The target is the DUF7508 domain-containing protein from the TACK group, possibly shown here as a single domain: MLNRDNTWSDWLDFNEETISKIPQSAGVYMMHASMKILFIGGSENIKKSIQEKEKEPCISKATRVRYMQTGSYEQVSEDLIKDYQDRHEGNIPQCMSVG

The binder is an antibody Fv, with each chain numbered sequentially from its first residue; the starting heavy and light chains are: VH: QVQLVQSGAEVKKPGSSVKVSCKASGGTLEDYVIGWVRQAPGQGLEWVGSVYAEYDMTNYARKFQGRVTITADKSSNIAYMELTSLRFEDTAVYYCARVLEISDDDDNLHIKHNFAVWGQGTTVTVSS VL: QSALTQPPSASGSPGQSVTISCTGTYNDDGVFDSVSWYQQHAGKVPKLMIFEVNKRASGVPDRFSGSKSGNTASLTVSGLQAEDEADYYCSSHVDPDEPMVFGGGTKLTVL

A model of the two together, with the target as the first chain:
């Protein structure tokens, strides 16, 4: 598991104001609508990645976003997706299969 | 079998707060959405809010904006609903309920709130 | 009031069929793909009867069935029995910020 310095942000409103405050750093992030995780991602620059993903039709329907800063973003994102799959009969988050 | 056991009846004054607990047994609370539904005397069912502890997610009905907080304690397997600034119309039976199963398919953009397991209800009476 | 409209009452004689409607204010059929029906006897906790429009919950008799057409879902109770006398509520997802709303309820009387 990640150490105490790598912790999730609160769930934040998924809008331009919130995204402007997201650090330009390596990490992972998630989006949801109505408690359904729609997308899980990792990037060397999470702010830029989230800005690009916000434009995708499926992901743009999300209302909340949270992120975690980590240099291990590739492995952490793969682990998060695997954990999602373990709980959802092998399915990946909905907006990852359509986009 | 999963069972939900709620805390006992409460009598509260207007302007105060109430915190109702819902303990799950026979299953892990964090793997499911736990919802809170209330029913005022002689009235219908009303969704108050829900928590999905695995992802630290909550949703509240617009009617309860700013007055409700729903939490879950993973270690004790207890969910809580706290309602503040109580009014006479908050007098109701408050139920916790667990979804049938977290089933996620590609066609839906929401978690289905199919509440299959219900607690026994907690009567909250707001009286001066 | 509720975004889901139900008739306040319905009635039938033993052995007959009764259909209870649940109409949404949205024209999007996707809203009604998650419709559920709950039965509540007086003084008792609600019981899930139907979920995802037409799937029966465990232990629910096959005389309870669900369907939808457009923005209207229906619960049909065939072969009415005295114990079917109860309040019936539909529920559905409304929008991303309100994943669950109940209809106003229908009191079913068995004559």
């Amino acid at each position: 598991m990640l150490n105490r310095d790598n912790t999730w942000s609160d769930w934040l409103d998924f809008n331009e104001e919130t995204i402007s405050k997201i650090p330009q750093s390596a990490g992972v992030y998630m989006m949801h609508a109505s408690m359904k995780i729609l997308f899980i991602g990792g990037s060397e620059n999470i702010k830029k990645s989230i800005q690009e993903k916000e434009k995708e039709p499926c992901i743009s329907k999300a209302t909340r976003v949270r992120y975690m800063q980590t240099g291990s973003y590739e492995q952490v994102s793969e682990d998060l997706i695997k954990d999602y799959q373990d709980r959802h009969e092998g399915n990946i988050p909905q907006c990852m299969s359509v986009g | 079998q999963v069972q939900l056991v709620q805390s006992g009846a409460e009598v509260k004054k207007p302007g105060s707060s109430v915190k109702v607990s819902c303990k799950a047994s026979g299953g892990t609370l964090e793997d499911y959405v736990i919802g809170w539904v209330r029913q005022a005397p002689g009235q219908g069912l009303e969704w108050v809010g829900s928590v999905y502890a695995e992802y630290d997610m909550t949703n509240y009905a617009r009617k309860f904006q700013g007055r409700v907080t729903i939490t879950a304690d993973k270690s004790s397997n207890i969910a809580y609903m706290e309602l503040t600034s109580l009014r006479f119309e908050d007098t109701a039976v408050y139920y916790c309920a667990r979804v049938l199963e977290i089933s996620d398919d590609d066609d839906n953009l929401h978690i289905k709130h199919n509440f299959a397991v219900w607690g026994q209800g907690t009567t909250v009476t707001v009286s001066s | 009031q509720s975004a889901l409209t139900q008739p306040p009452s319905a009635s039938g004689s033993p052995g007959q069929s009764v259909t209870i409607s649940c109409t949404g204010t949205y024209n999007d059929d996707g809203v009604f793909d998650s419709v559920s029906w709950y039965q509540q006897h007086a003084g008792k906790v609600p019981k899930l009867m139907i979920f995802e429009v037409n799937k029966r919950a465990s232990g629910v008799p096959d005389r309870f069935s669900g369907s939808k057409s457009g923005n209207t879902a229906s619960l049909t109770v065939s072969g009415l029995q005295a114990e079917d006398e109860a309040d019936y509520y539909c529920s559905s997802h409304v929008d991303p910020d309100e994943p669950m709303v109940f209809g106003g309820g229908t009191k079913l009387t068995v004559l």

Every structure and every verdict on binding below is computed, resting on a score of a modelled interface, and nothing has been measured.

### Heavy S50I/D104Q

What happens when S50 in CDR-H2 becomes isoleucine while D104 in CDR-H3 becomes glutamine? In the starting design, S50 rests against the target's M35, and D104 hydrogen-bonds to Y84 while also lying against Y84 and H88.

The modelled interaction gets weaker, so the starting design remains the working design. I50 still meets M35, but Q104 leaves Y84 and H88 behind and only grazes K36. The lost contacts at 104 are the likelier cause, perhaps because glutamine lacks aspartate's charge and is longer. Since the two substitutions came together, this is not proven.

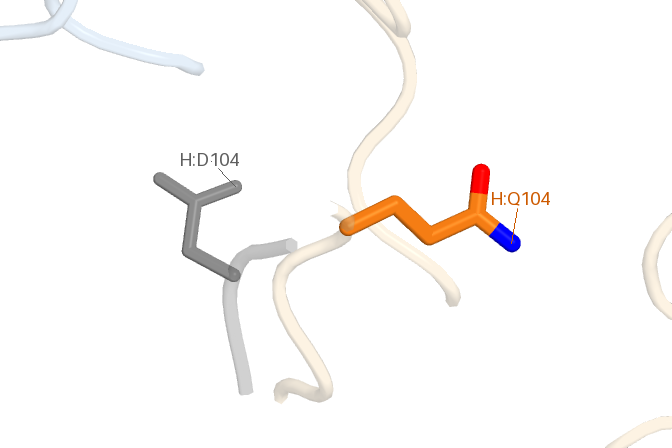
Close-up of heavy D104Q, with the old binder laid onto the new pose: the old side chain is gray, the new one orange and target residues blue, though none is close enough to be drawn. Dashes in these pictures mark polar contacts in a single prediction; a bond that most other predictions lack is treated as absent in the text.

### Heavy N59F

Can a large aromatic ring replace the small polar side chain at position 59? N59 sits in CDR-H2, where it touches the target's M35.

The modelled interaction gets stronger, and N59F enters the working design. F59 now reaches H32 and S34 as well as M35. Around it, heavy V33 and Y52 also come to rest on M35, and light D97 forms a salt bridge with R64. A plausible reason is that a broad, hydrophobic ring suits the exposed methionine better than asparagine's polar amide does.

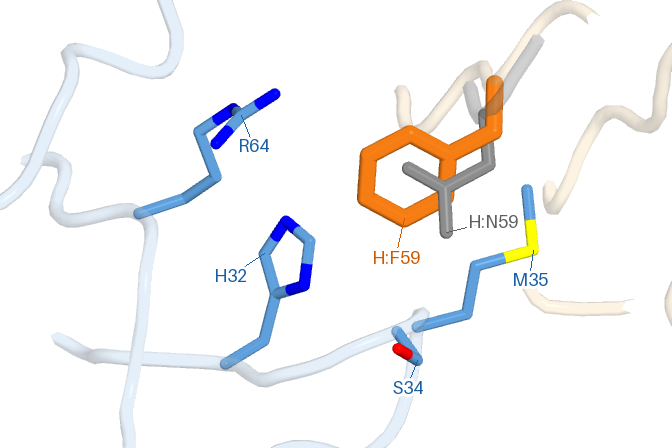
Close-up of heavy N59F, with the target's H32, S34, M35 and R64.

### Heavy Y55L/T58I

Does CDR-H2 need an aromatic residue at 55, or will another hydrophobic one do? This mutant carries Y55L together with T58I. Y55 lies against the target's M30 and I37, and its backbone hydrogen-bonds to W11. T58 makes only slight contact with M35.

The predicted binding becomes much weaker, and the working design is kept. The model finds no dependable placement for this mutant, so there are no new contacts to interpret. Y55 has far more contact to lose than T58. Leucine is hydrophobic but lacks tyrosine's large ring, which may be what M30 and I37 require, though the pair does not separate the two effects.

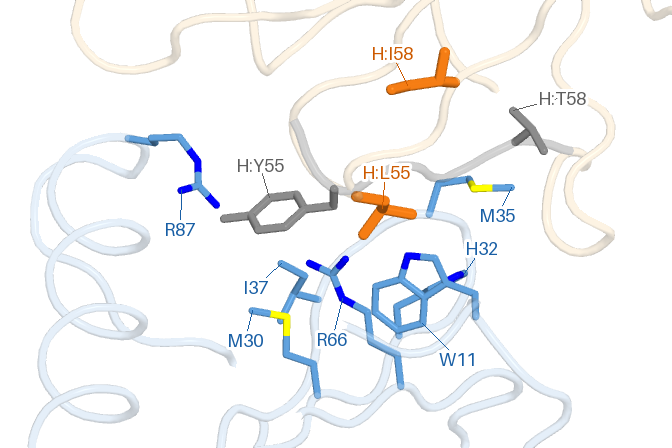
Close-up of heavy Y55L/T58I, with the target's W11, M30, H32, M35, I37, R66 and R87.

### Heavy L109G

How much does the side chain at heavy 109 contribute? L109, in CDR-H3, covers the target's L38 and K61. Glycine removes that side chain altogether.

The modelled interaction gets weaker, and L109 stays in the working design. G109 makes only glancing contact with A33, K36, L38 and Q94. Nearby, the backbone hydrogen bond from heavy N108 to K36 disappears, as does the one between light H93 and S34, while heavy H110 gains contact with S34. The simplest inference is that glycine has no side chain with which to cover L38 and K61.

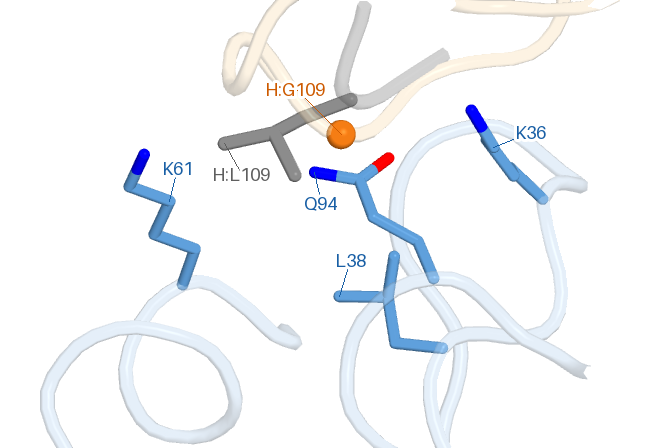
Close-up of heavy L109G, with the target's K36, L38, K61 and Q94.

### Heavy V33L/I111R

What if the valine in CDR-H1 gains a little bulk while a hydrophobic residue in CDR-H3 becomes a charged one? V33 touches the target's M35. I111 lies against M35 and K36, and its backbone pairs with the backbone of S34.

The mutant fares far worse in the prediction, and neither substitution is kept. With no reliable pose, its contacts cannot be read. The positive charge of R111 would sit poorly beside a methionine and a lysine of like charge, which makes I111R the more suspect change. V33L cannot be cleared, because it was not tried alone.

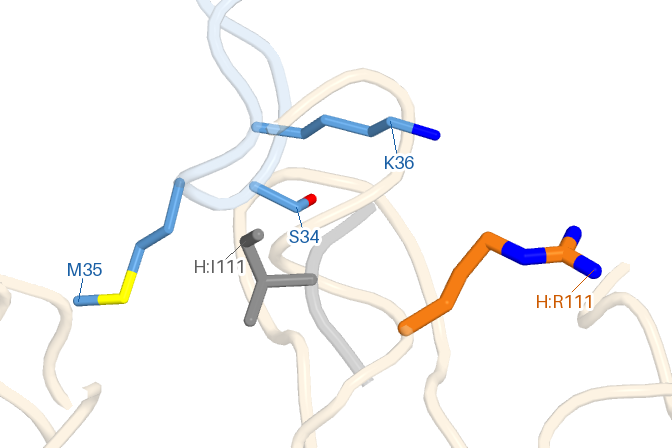
Close-up of heavy I111R, with the mutant laid onto the earlier design's pose and the target's S34, M35 and K36 drawn.

### Heavy Y52N/F59W

If phenylalanine works at 59, would the larger tryptophan work too, with Y52 changed to asparagine at the same time? Both positions are in CDR-H2. Y52 rests on the target's M35, and F59 spans H32, S34 and M35.

The modelled interaction becomes much weaker, so Y52 and F59 both stay. W59 keeps S34 and M35 but loses H32, and N52 now only brushes M35. The salt bridge between heavy D56 and R66 goes, along with the hydrogen bond from light H93 to S34. Swapping an aromatic ring for a small polar group at 52 probably weakens the cover over M35, but how much of the loss belongs to tryptophan is unknown.

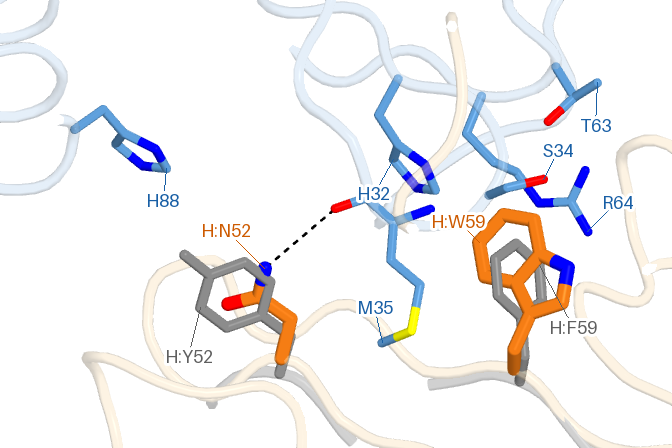
Close-up of heavy F59W/Y52N, with the target's H32, S34, M35, T63, R64 and H88.

### Heavy E54H/L109H

Can histidine serve at two quite different places? E54, in CDR-H2, forms a salt bridge with the target's R87 and lies along it. L109, in CDR-H3, covers L38 and K61.

The modelled interaction gets much stronger, and both substitutions join the working design. H54 keeps its contact with R87 and hydrogen-bonds to both R87 and D83. H109 still covers L38 and K61, and adds contact and a hydrogen bond with Q94. The backbones of heavy D105 and D106 also gain hydrogen bonds, to K36 and Q94 respectively. Histidine is both aromatic and polar, which may let it cover a surface and hydrogen-bond at once. Which of the two matters more cannot be told from this mutant.

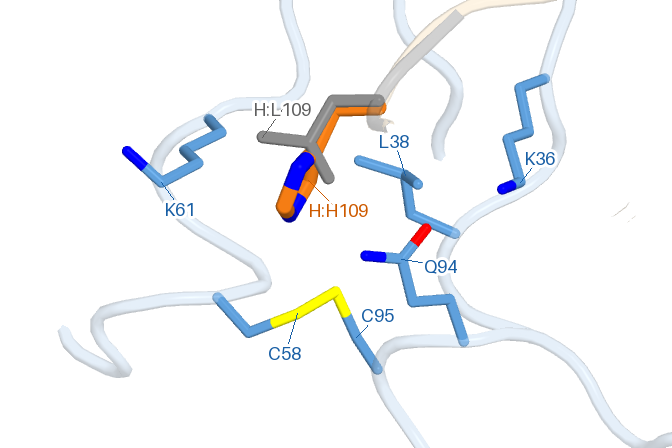
Close-up of heavy L109H, with the target's K36, L38, C58, K61, Q94 and C95.

### Heavy Y55H

Would histidine also do at position 55? In the working design, Y55 of CDR-H2 lies against the target's M30 and I37, while its backbone hydrogen-bonds to W11 and R66.

The predicted interaction collapses to a much weaker one, and Y55 is retained. The model no longer places the mutant dependably, so its new contacts are unknown. This substitution stands alone, so the loss can be traced to position 55. Histidine is aromatic, but it is smaller and more polar than tyrosine, and so probably a poorer cover for the hydrophobic M30 and I37.

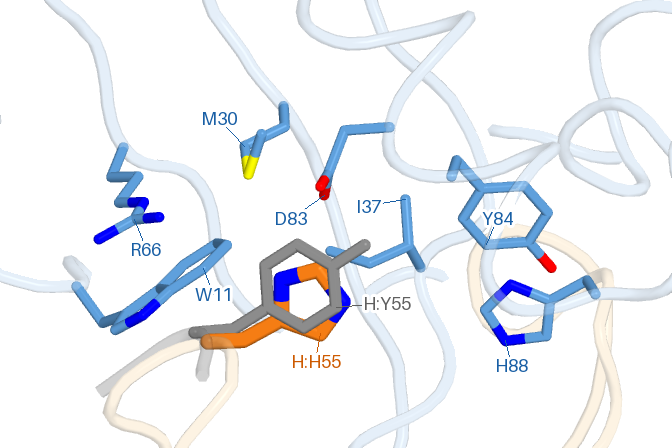
Close-up of heavy Y55H, with the mutant laid onto the earlier design's pose and the target's W11, M30, I37, R66, D83, Y84 and H88 drawn.

### Heavy H54Y

Is histidine special at 54, or would another polar aromatic residue serve? H54 in CDR-H2 hydrogen-bonds to the target's D83 and R87 and rests on R87.

There is next to no change in the modelled interaction, and the working design keeps H54. Y54 still hydrogen-bonds to D83 and lies against R87, though its hydrogen bond to R87 is gone. Both residues combine an aromatic ring with a polar group, which probably explains why they are nearly interchangeable here.

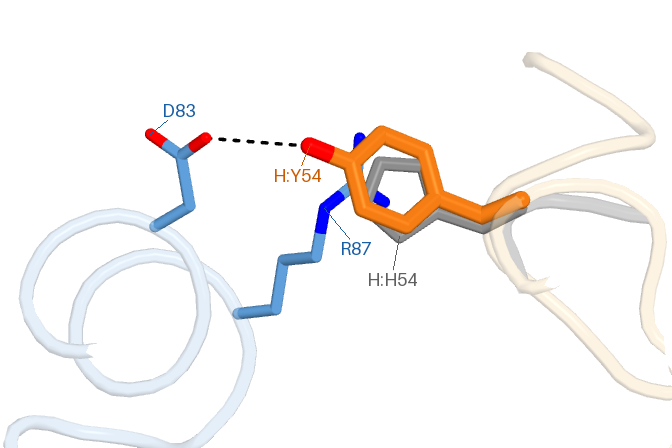
Close-up of heavy H54Y, with the target's D83 and R87.

### Heavy D31N

Does the negative charge in CDR-H1 matter? D31 forms a salt bridge with the target's R87, and asparagine is almost the same size but neutral.

The predicted strength holds about level, and D31 remains. N31 replaces the salt bridge with a hydrogen bond to R87, while the backbone of heavy D56 gains a hydrogen bond to W11. It seems that a polar side chain able to hydrogen-bond to the arginine is enough here, even without the charge.

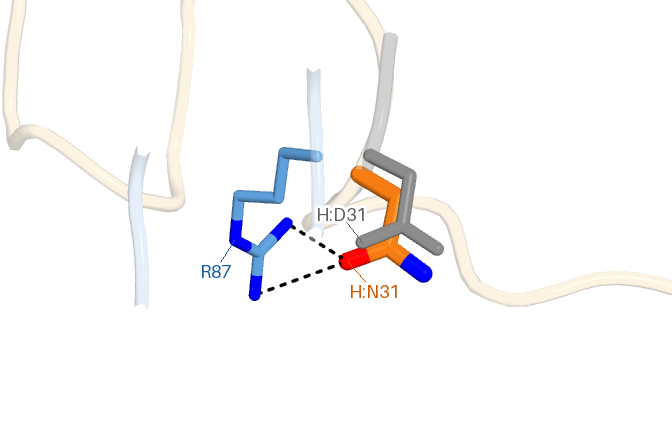
Close-up of heavy D31N, with the target's R87.

### Light P99L

What can the light chain add near M35? P99, in CDR-L3, makes only slight contact with the target's S34, and leucine offers a longer, more flexible hydrophobic side chain.

The modelled interaction gets stronger, and P99L is carried forward. L99 settles against both S34 and M35, while heavy F59 gives up its contact with S34. The likely benefit is added hydrophobic cover over M35, this time from the light chain.

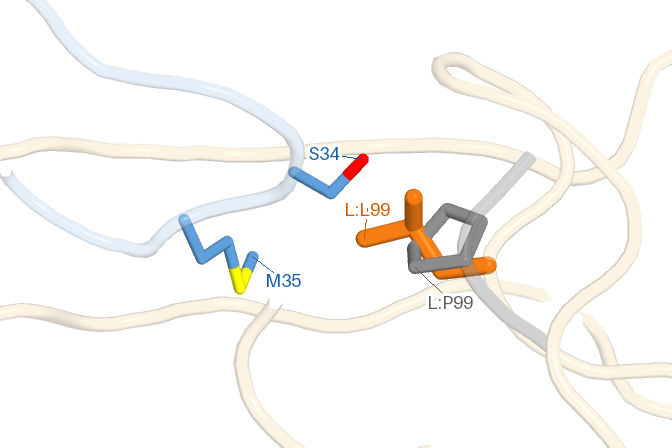
Close-up of light P99L, with the target's S34 and M35.

### Heavy I111P

Can proline stand in for isoleucine in CDR-H3? I111 rests on the target's M35 and K36, and its backbone pairs with that of S34.

The prediction turns much weaker, and I111 stays. The whole pose shifts. P111 touches S34 but no longer covers M35 or K36, and the backbone pairing is lost. Elsewhere, heavy Y52 loses M35, N108 loses its backbone hydrogen bond to K36, and H109 loses L38. Proline constrains the backbone, which probably makes it a poor fit where the loop pairs with the target through its own backbone.

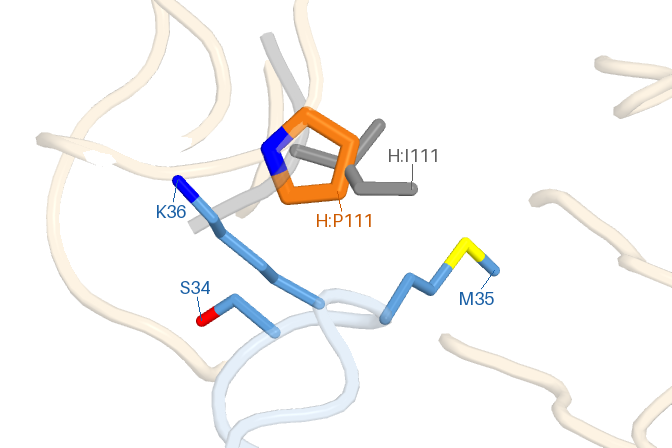
Close-up of heavy I111P, with the target's S34, M35 and K36.

### Heavy D56E

Does a slightly longer acid change anything at 56? D56, in CDR-H2, forms a salt bridge with the target's R66.

The modelled interaction is practically unchanged, and D56 is kept. E56 makes the same salt bridge. The two side chains carry the same charge and differ only modestly in length, so the similar result is unsurprising.

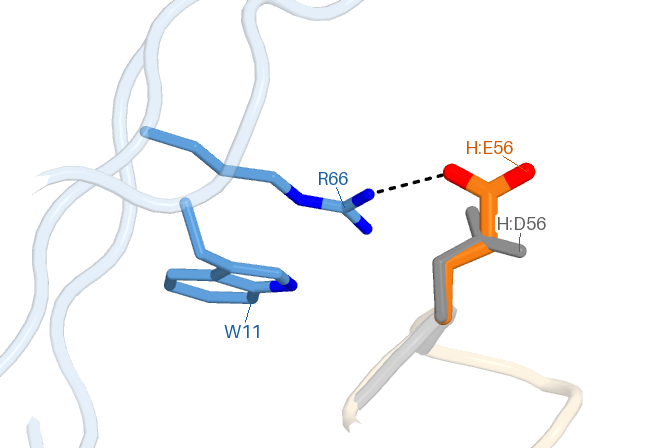
Close-up of heavy D56E, with the target's W11 and R66.

### Heavy D31W/Y55L

What if CDR-H1 takes a large aromatic residue at 31 while leucine replaces Y55 in CDR-H2? D31 holds its salt bridge with the target's R87. Y55 covers M30 and I37 and hydrogen-bonds to W11 through its backbone.

The predicted binding is much weaker, and both original residues stay. Once more the model gives no trustworthy placement from which to read contacts. Losing tyrosine's large ring at 55 is a likely contributor, while D31W also removes the charge facing R87. Its separate effect remains unknown.

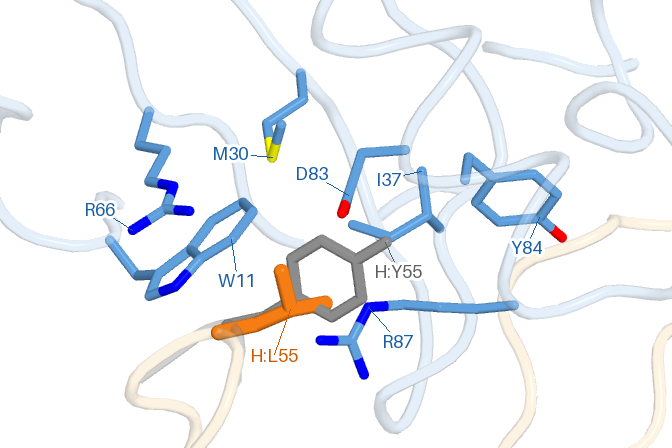
Close-up of heavy Y55L, with the mutant laid onto the earlier design's pose and the target's W11, M30, I37, R66, D83, Y84 and R87 drawn.

### Heavy D56S/light D28W

Is the salt bridge at 56 needed at all? Here D56, the partner of the target's R66, becomes serine, and light D28 in CDR-L1, which has no steady contact with the target, becomes tryptophan.

The modelled interaction comes out about even, and the working design stands. S56 loses the salt bridge, but its backbone hydrogen-bonds to W11. W28 still finds no steady partner. Heavy I102 gains contact with H88, while light P96 loses T63. Perhaps the charge pair with R66 adds little overall, though these small exchanges could also be masking its loss.

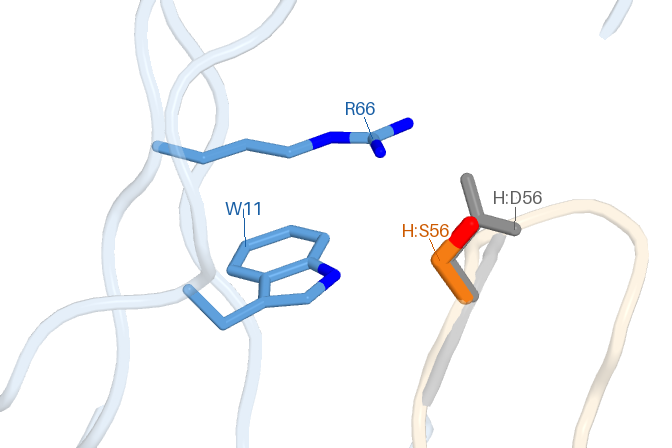
Close-up of heavy D56S, with the target's W11 and R66.

### Heavy M57A

How much rests on the methionine in the middle of CDR-H2? M57 touches the target's W11, H32, M35 and I37, and alanine cuts its side chain down to a single methyl group.

The modelled interaction becomes much weaker, and M57 is retained. No dependable pose emerges, so the new contacts cannot be described. As the only substitution made, it ties the loss to this position. Alanine is probably too small to fill the space among those residues.

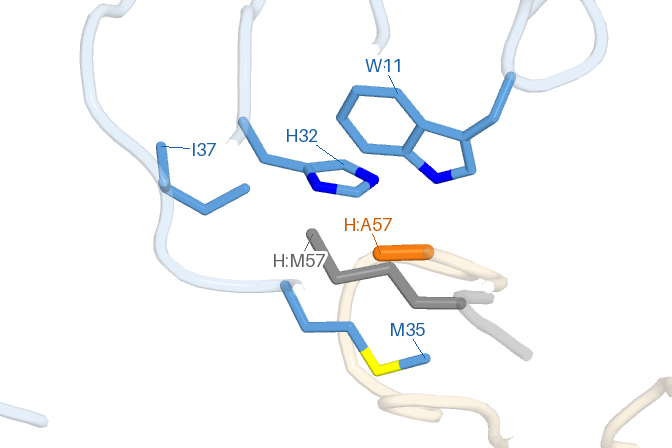
Close-up of heavy M57A, with the target's W11, H32, M35 and I37.

### Heavy D107K/I111M

Will a different flexible hydrophobic residue do at 111, with a charge reversal nearby at 107? Both are in CDR-H3. D107 only skims the target's Q94, while I111 covers M35 and K36 and pairs with S34 through its backbone.

The modelled interaction stays at much the same level, and neither substitution is adopted. M111 keeps the backbone pairing and its contact with M35 but loses K36. K107 still only skims Q94, and heavy I102 gains H88. Methionine is hydrophobic and of broadly similar bulk to isoleucine, which probably lets it do much the same job.

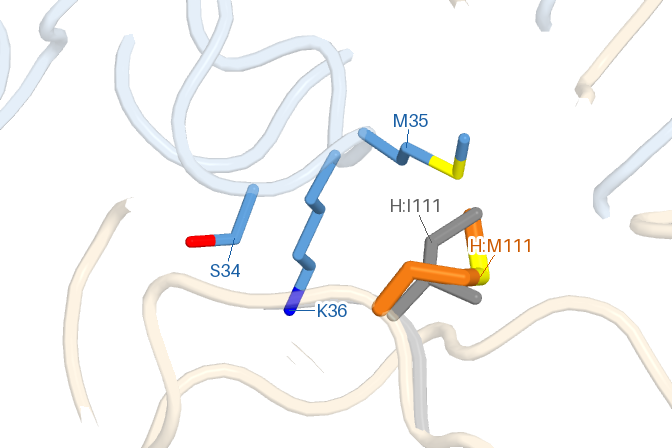
Close-up of heavy I111M, with the target's S34, M35 and K36.

### The best design

Which design comes out best? It is the working design carrying heavy N59F, heavy E54H/L109H and light P99L, and its modelled interaction is much stronger than that of the starting design: VH: QVQLVQSGAEVKKPGSSVKVSCKASGGTLEDYVIGWVRQAPGQGLEWVGSVYAHYDMTFYARKFQGRVTITADKSSNIAYMELTSLRFEDTAVYYCARVLEISDDDDNHHIKHNFAVWGQGTTVTVSS VL: QSALTQPPSASGSPGQSVTISCTGTYNDDGVFDSVSWYQQHAGKVPKLMIFEVNKRASGVPDRFSGSKSGNTASLTVSGLQAEDEADYYCSSHVDPDELMVFGGGTKLTVL

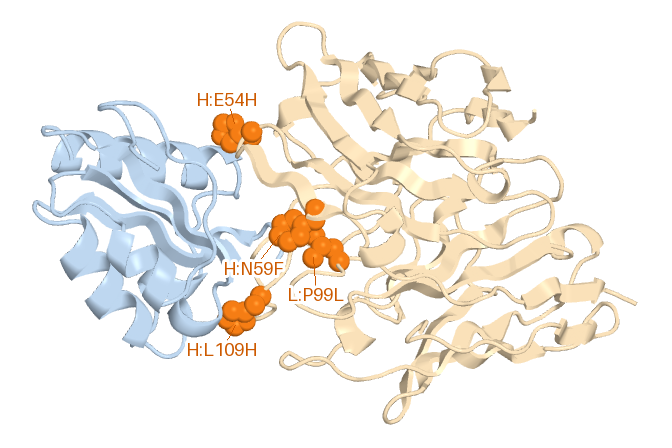
The whole final complex, with the target in pale blue, the binder in pale orange and the side chains that differ from the start shown as orange spheres.

### What this target wants from a binder

Where should the hydrophobic cover go? The predictions favor building it around the target's M35 and the neighbouring M30, H32 and I37. Heavy Y55 and M57 carry much of this. At 55 the predictions favor tyrosine over histidine, and leucine failed in both pairs that included it. At 57 a long hydrophobic side chain is favored over alanine. Phenylalanine at heavy 59 and leucine at light 99 extend the cover. Tryptophan at 59 remains unresolved, because it was tried only alongside the loss of Y52.

What does heavy 111 need? A flexible hydrophobic residue that leaves the backbone free to pair with S34. Isoleucine does this and methionine appears to as well. Proline is best avoided, and arginine looks unpromising, though it was tried only with V33L.

Where do polar groups belong? They suit the edge of the site near D83 and R87. Histidine or tyrosine serves at heavy 54, and aspartate or asparagine at heavy 31. Heavy 109 needs a real side chain over L38 and K61, since glycine weakens the prediction. Histidine there can also reach Q94, but its gain arrived together with E54H. Aspartate at heavy 104 is worth keeping for Y84 and H88, with the caution that its replacement was tested only beside S50I.

Where is there freedom? Heavy 56 tolerates aspartate or glutamate, and apparently serine, so the salt bridge with R66 looks helpful at most. The predictions favor spending changes on better cover over M35 and on polar aromatic residues near R87, while leaving Y55, M57 and the backbone pairing at 111 intact.